Tuning a minibinder against bacterial chorismate mutase

The starting design is a helical minibinder of 63 residues that lays its first two helices against a helical surface of a bacterial chorismate mutase. Every structure and outcome here is computed, with effects on binding predicted from modelled interfaces and none measured.

Target sequence: MADDKIEELRREIDEINDILLSLIADRQEISVAIGAIKVSRGLELYSEEREAELLEKFREDALERDLDPEYVEELMRVVLEHSRAAQRRIVGGGS

Starting design: MSRRGRRARRLARRLRRWARIERRNGQISREDLEAIARAFADQLRSEEDRRIYEEAARRILAE

Structure prediction before any mutation:
Amino acid sequence: MADDKIEELRREIDEINDILLSLIADRQEISVAIGAIKVSRGLELYSEEREAELLEKFREDALERDLDPEYVEELMRVVLEHSRAAQRRIVGGGS
Amino acid sequence: MSRRGRRARRLARRLRRWARIERRNGQISREDLEAIARAFADQLRSEEDRRIYEEAARRILAE
């Protein structure tokens, strides 16, 4: 009985993980699109000030959801690093 | 059913969505749309996926 309930909850987590991966993939594609526009217009890909603003907003959003803001910030730093890497590939792909 | 080209078709679907926005209200310029299309092609490592995507992108941009 308890084992059946644990398995049901694991299936719910699996569904959530699938949604998370889909959202991560979507975000990555949008980041590439933004990077493409910036390169096309001769704009800088990275702004430390803008990333700091994004991270502060993520902390605020975390508090609104009763999530640990430092946990959410750590998570989003990794997401932003990978977004920057994808955007840098646009610049380096020609050379 | 084959799973080949899944990522290529997903990228093409996103490009088509923005192509519709460009036609509808111009919030994305034609030049930006073309830059995005090229960048998406560069994200695909498989030659087969890239070929599938580029054919779809060419059709989308010709609309």

The binder's first helix faces an acidic patch, where its R10 and R14 form salt bridges with target D26 and E29, while its W18 rests on target I30 and A33. Along the second helix, binder A35, I36, A39, F40 and Q43 cover a largely nonpolar strip that includes target V32, A33, A36, I37 and I90. At one end of that helix, binder D32 pairs with target R41. Beyond the other, binder R45 lies near target R89, another positive charge. Each mutant is made from the best design so far, the incumbent, and compared with it. All changes are in the binder.

What does R14S do in the first helix? The mutant scores above the starting design and becomes the incumbent. The arginine lies against target D26 and E29 and forms salt bridges with both, whereas serine simply hydrogen bonds to E29. Less crowding of positive charge on this arginine-rich helix might help, but the contacts alone do not explain the gain.

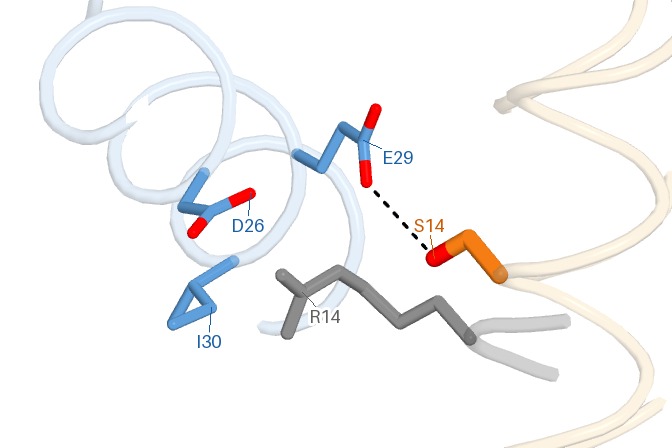
R14S beside target D26, E29 and I30, with the old side chain in gray, the new one in orange and target residues in blue. Dashes in these pictures mark polar contacts in a single prediction; the text goes by what most predictions agree on, which may be fewer bonds.

How does D42H fare, late in the second helix? It scores level with the incumbent and is not kept. Aspartate only grazes target G93, and histidine only grazes target R89, so neither is much involved in the interface. A backbone hydrogen bond appears elsewhere, between binder Q27 and target R41, without a clear benefit.

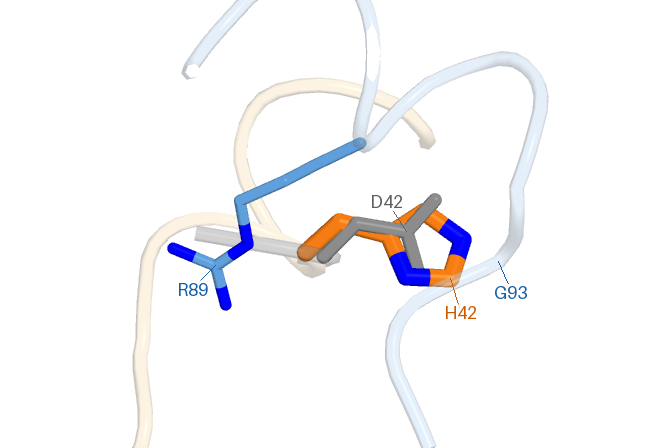
D42H with target R89 and G93.

What follows from D32E, early in the second helix? The mutant scores about the same as the incumbent, so D32 stays. Glutamate preserves the contact with target I37 and the salt bridge to target R41, and its longer chain also leans on R41. Meanwhile binder A35 loses its contact with target A36. The site appears to accept either length of acidic side chain.

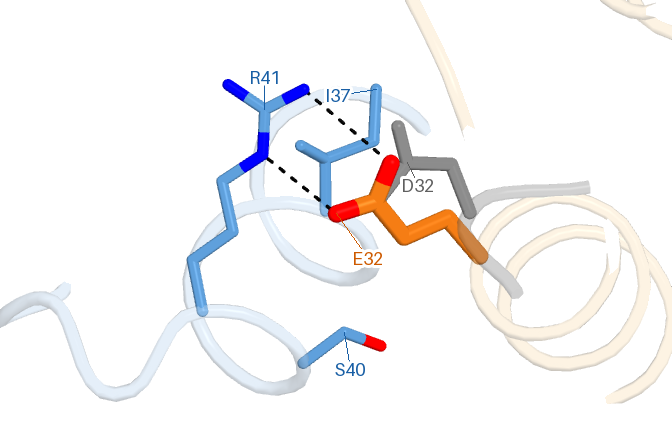
D32E with target I37, S40 and R41.

And R10K, in the first helix? This scores on a par with the incumbent and is set aside. Lysine maintains the salt bridges to target D26 and E29 but gives up the arginine's contact with target A25. That suggests the positive charge matters more here than the particular shape of arginine.

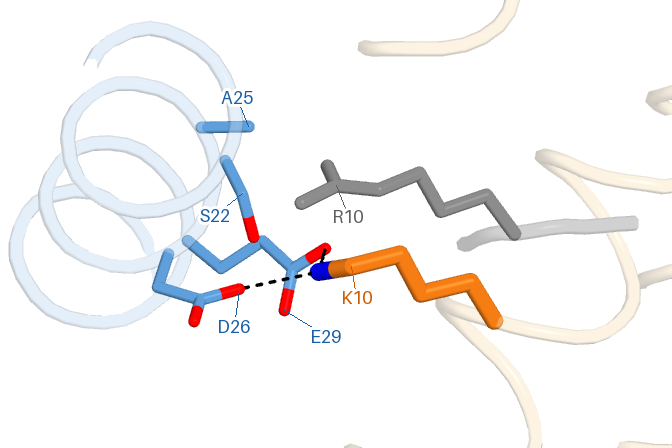
R10K with target S22, A25, D26 and E29.

What happens when R10I, Q27R and D32Q come together, spanning the first two helices and the loop between them? The mutant scores far below the incumbent. It cannot be placed reliably on the target, so there are no new contacts to interpret. The changes remove the charges that pair binder R10 with target D26 and E29 and binder D32 with target R41, and they put an arginine where binder Q27 brushes R41. Any of these could hurt, and this mutant cannot separate them.

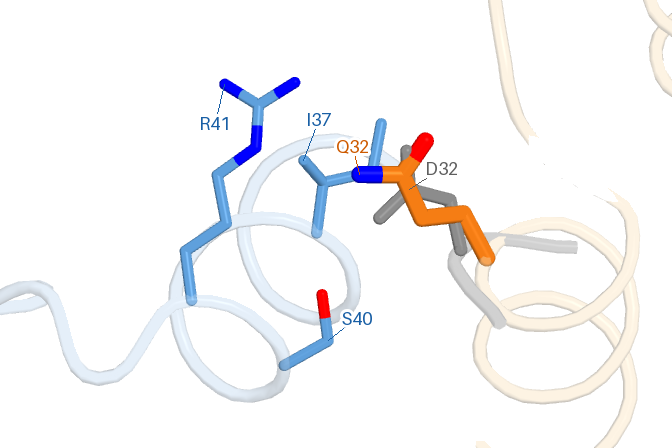
D32Q, one of the combined changes, with target I37, S40 and R41.

Where does D32H land? It scores below the incumbent. Histidine still rests against target I37, but the salt bridge to target R41 is gone. Elsewhere, binder I36 loses contact with target I37, and binder Q43 gains a hydrogen bond to the backbone of target A86. A mostly neutral ring is probably a poor substitute for an acid next to arginine.

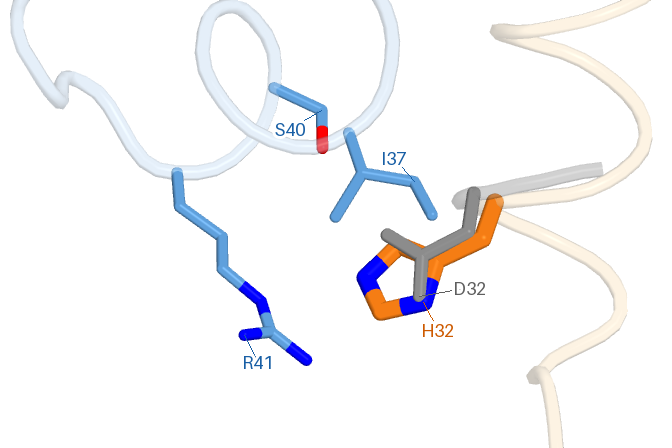
D32H beside target I37, S40 and R41.

What about D32G at the same position? This mutant scores far below the incumbent, and its placement on the target is uncertain. Glycine has no side chain to meet target I37 or R41. It also tends to destabilize helices, which may compound the loss of those contacts.

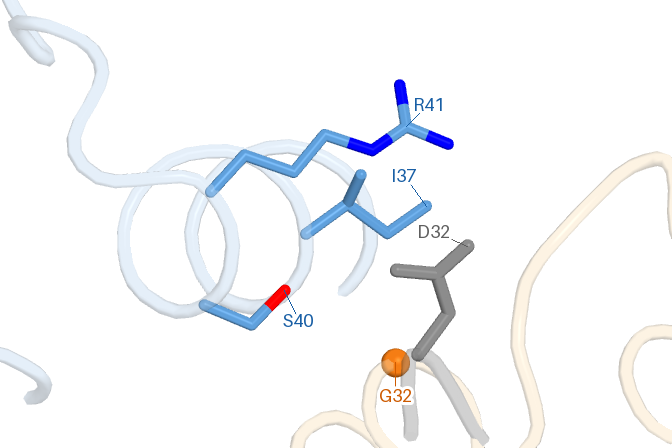
D32G near target I37, S40 and R41.

How does R45Y do, in the loop after the second helix? It scores even with the incumbent and is not carried forward. The arginine has no consistent partner in the incumbent, and tyrosine merely brushes target R89. Removing a positive charge near R89 might be expected to ease repulsion, but this loop position seems too loosely engaged to matter much.

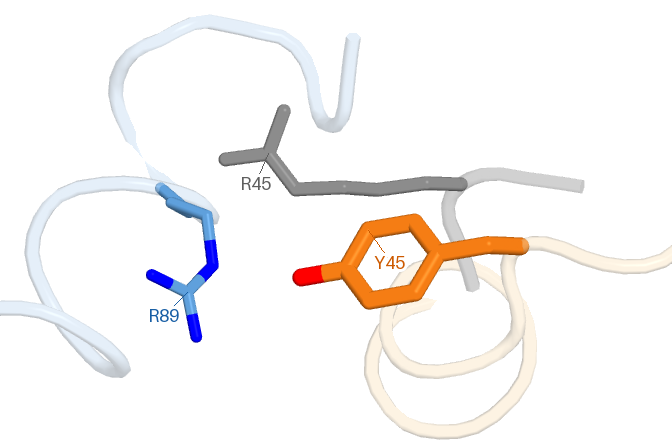
R45Y with target R89.

What comes of A39R, in the middle of the second helix? The mutant scores below the incumbent. Alanine sits against target I90, and arginine keeps that contact while also reaching target A36. Both partners are nonpolar, so a likely cost is fitting a bulky, charged group into a place that offers it no salt bridge. Touching more of the target need not improve a design.

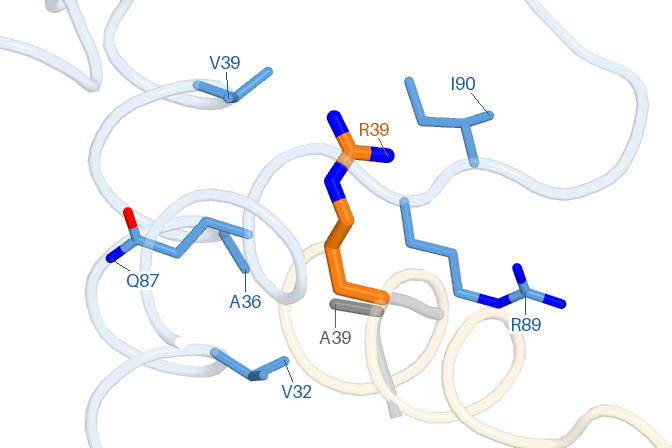
A39R among target V32, A36, V39, Q87, R89 and I90.

What is the joint effect of R10T and W18V in the first helix and E31H in the second? Together they score far below the incumbent, with no dependable arrangement of the complex. In the incumbent, binder R10 meets target A25, D26 and E29, binder W18 covers target A33, and binder E31 skims target S40. Losing the positive charge or the large ring could plausibly matter, but the blame cannot be assigned to a single change.

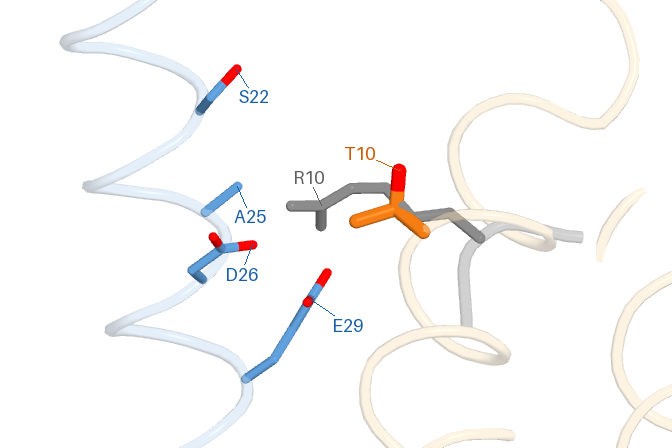
R10T, one of the combined changes, with target S22, A25, D26 and E29.

How does D32Q behave on its own? It scores below the incumbent. Glutamine makes only glancing contact with target I37, S40 and R41, the salt bridge disappears, and binder A35 comes away from target A36. Since the similarly sized glutamate is tolerated, the missing charge is the likely cause. The drop is smaller than when R10I and Q27R accompany this change, suggesting that one or both add harm in that mutant.

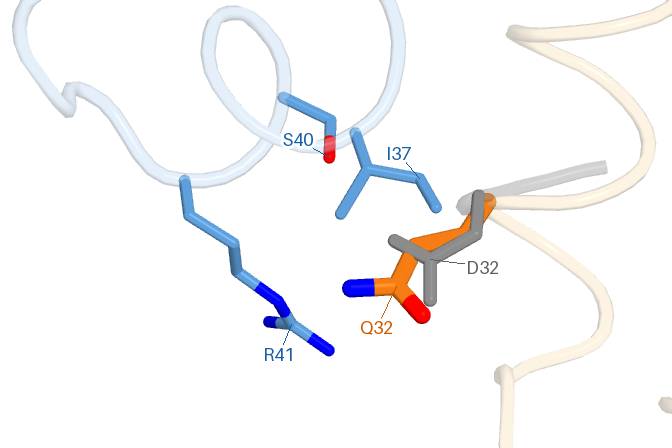
D32Q alone, with target I37, S40 and R41.

And what of D32M? The mutant scores far below the incumbent, and no trustworthy bound position emerges. Methionine could in principle suit target I37, but it cannot pair with the charge of target R41. Across the variants at binder position 32, acids do best, the polar histidine and glutamine fall behind, and glycine and methionine fall furthest, which points to a need for polarity and above all negative charge.

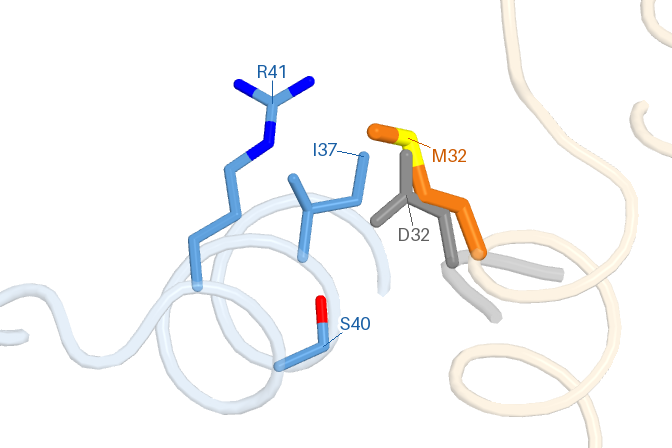
D32M beside target I37, S40 and R41.

What does A35Y do, a turn further along the second helix? It scores above the incumbent and takes its place. Alanine touches only target A36, while tyrosine spreads across A36, V39 and S40. Binder I36 also gains contact with target A36, and binder Q27 forms a backbone hydrogen bond with target R41. The broad ring probably helps by covering surface that a methyl group cannot reach.

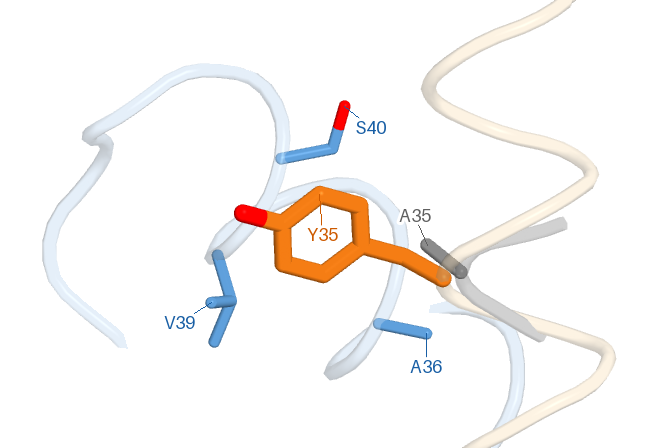
A35Y with target A36, V39 and S40.

With Y35 in place, how does D42T fare? The mutant scores above the incumbent, and T42 is carried forward. Aspartate has no lasting contact here, whereas threonine nestles against target R89 and I90. Neighboring binder Q43 now touches target A86 and hydrogen bonds to its backbone. Threonine's compact branch and methyl group may fit this spot in a way that aspartate and the histidine tried earlier do not.

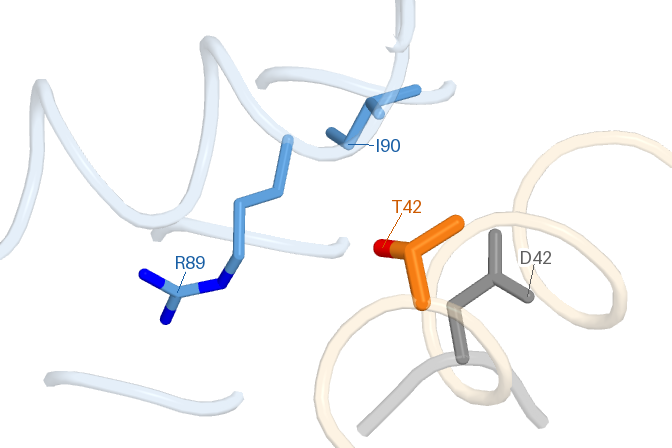
D42T with target R89 and I90.

What do W18Y and I21V in the first helix do alongside Q27E in the following loop? They score level with the incumbent, and none is kept. Tyrosine covers target A33 as tryptophan does, and neither isoleucine nor valine at binder position 21 engages the target consistently. Glutamate, like the glutamine it replaces, only skims target R41 despite its complementary charge. Largely unchanged contacts fit the unchanged outcome.

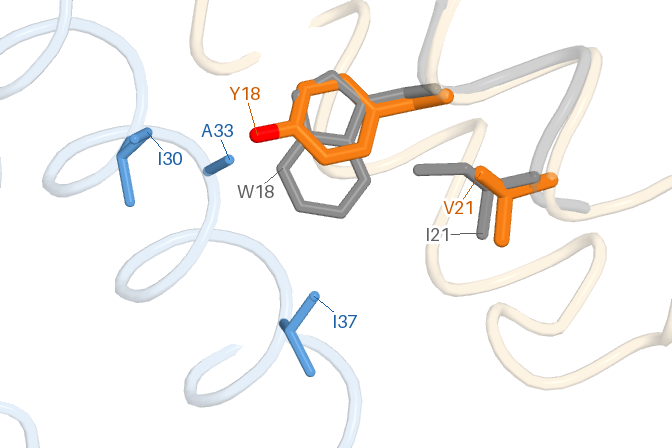
W18Y and I21V with target I30, A33 and I37.

How about T42S, R45D and E47P, running from the second helix into the third? This mutant scores about the same as the incumbent, which stays. Serine trades threonine's close fit against target R89 and I90 for a backbone hydrogen bond with R89, and binder D45 gains a salt bridge to that same arginine. Binder position 47 has no regular target partner before or after. A loss and a gain may be cancelling, though the changes could each be neutral.

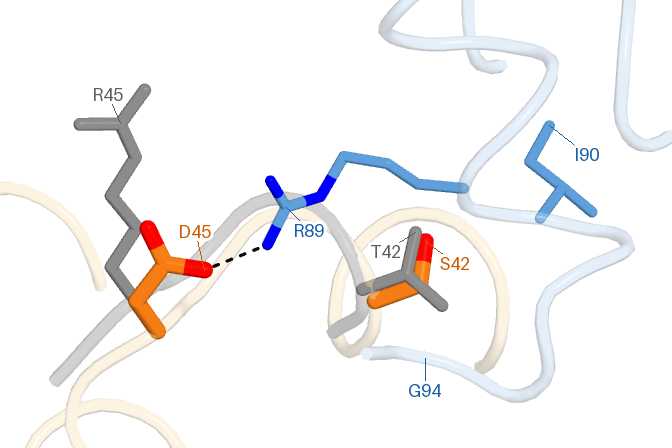
T42S and R45D with target R89, I90 and G94.

What results from S14R and W18Y in the first helix with E31R in the second? The mutant scores above the incumbent and replaces it. The restored binder R14 forms salt bridges with target D26 and E29 and lies against E29 and I30, where serine offers a hydrogen bond to E29. Binder Y18 retains the contact with target A33. Where binder E31 hardly reaches target S40, R31 rests on it and hydrogen bonds to both its side chain and backbone. Some packing is lost, between binder T42 and target R89 and between binder Q43 and target A86. The new bonds to S40 are an appealing explanation, since serine earlier outscores arginine at binder position 14, but E31R is never tested alone and the gain belongs to the combination.

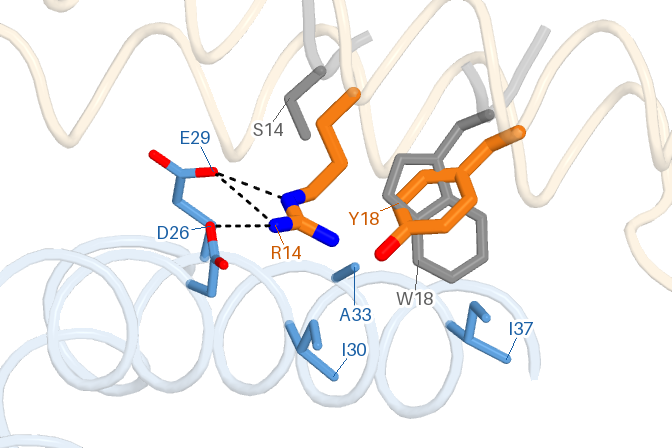
S14R and W18Y with target D26, E29, I30, A33 and I37.

That mutant is the best design overall. It scores far above the start, and its interface is predicted with confidence. Because binder position 14 has returned to arginine, the net changes are W18Y, E31R, A35Y and D42T.

Final design: MSRRGRRARRLARRLRRYARIERRNGQISRRDLEYIARAFATQLRSEEDRRIYEEAARRILAE

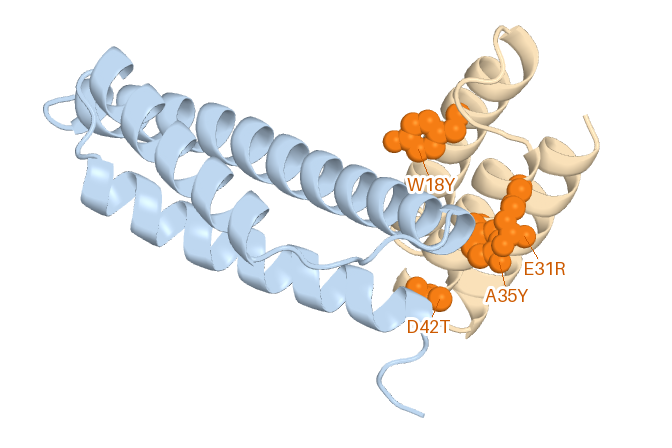
The whole final complex, with the target in pale blue, the binder in pale orange and side chains that differ from the start as orange spheres.

Against this target, the predictions favor a nonpolar center flanked by matched charges. On the first helix, that means arginine or lysine at binder position 10 facing target D26 and E29, and an aromatic ring at binder position 18 over target A33. Binder position 14 is less settled, as serine and arginine each appear in an improved design. The clearest preference is for an acid at binder position 32, opposite target R41.

Along the second helix, the predictions favor tyrosine at binder position 35 across target A36, V39 and S40, a small alanine at binder position 39, and threonine at binder position 42 near target I90. Binder I36 and F40 supply central nonpolar contacts, although neither is varied, and binder R31 and Q43 add hydrogen bonds at the edges in the best design. The things to avoid are removing the negative charge at binder position 32, putting a bulky charged residue at 39, and making combined changes that strip the positive charge from 10.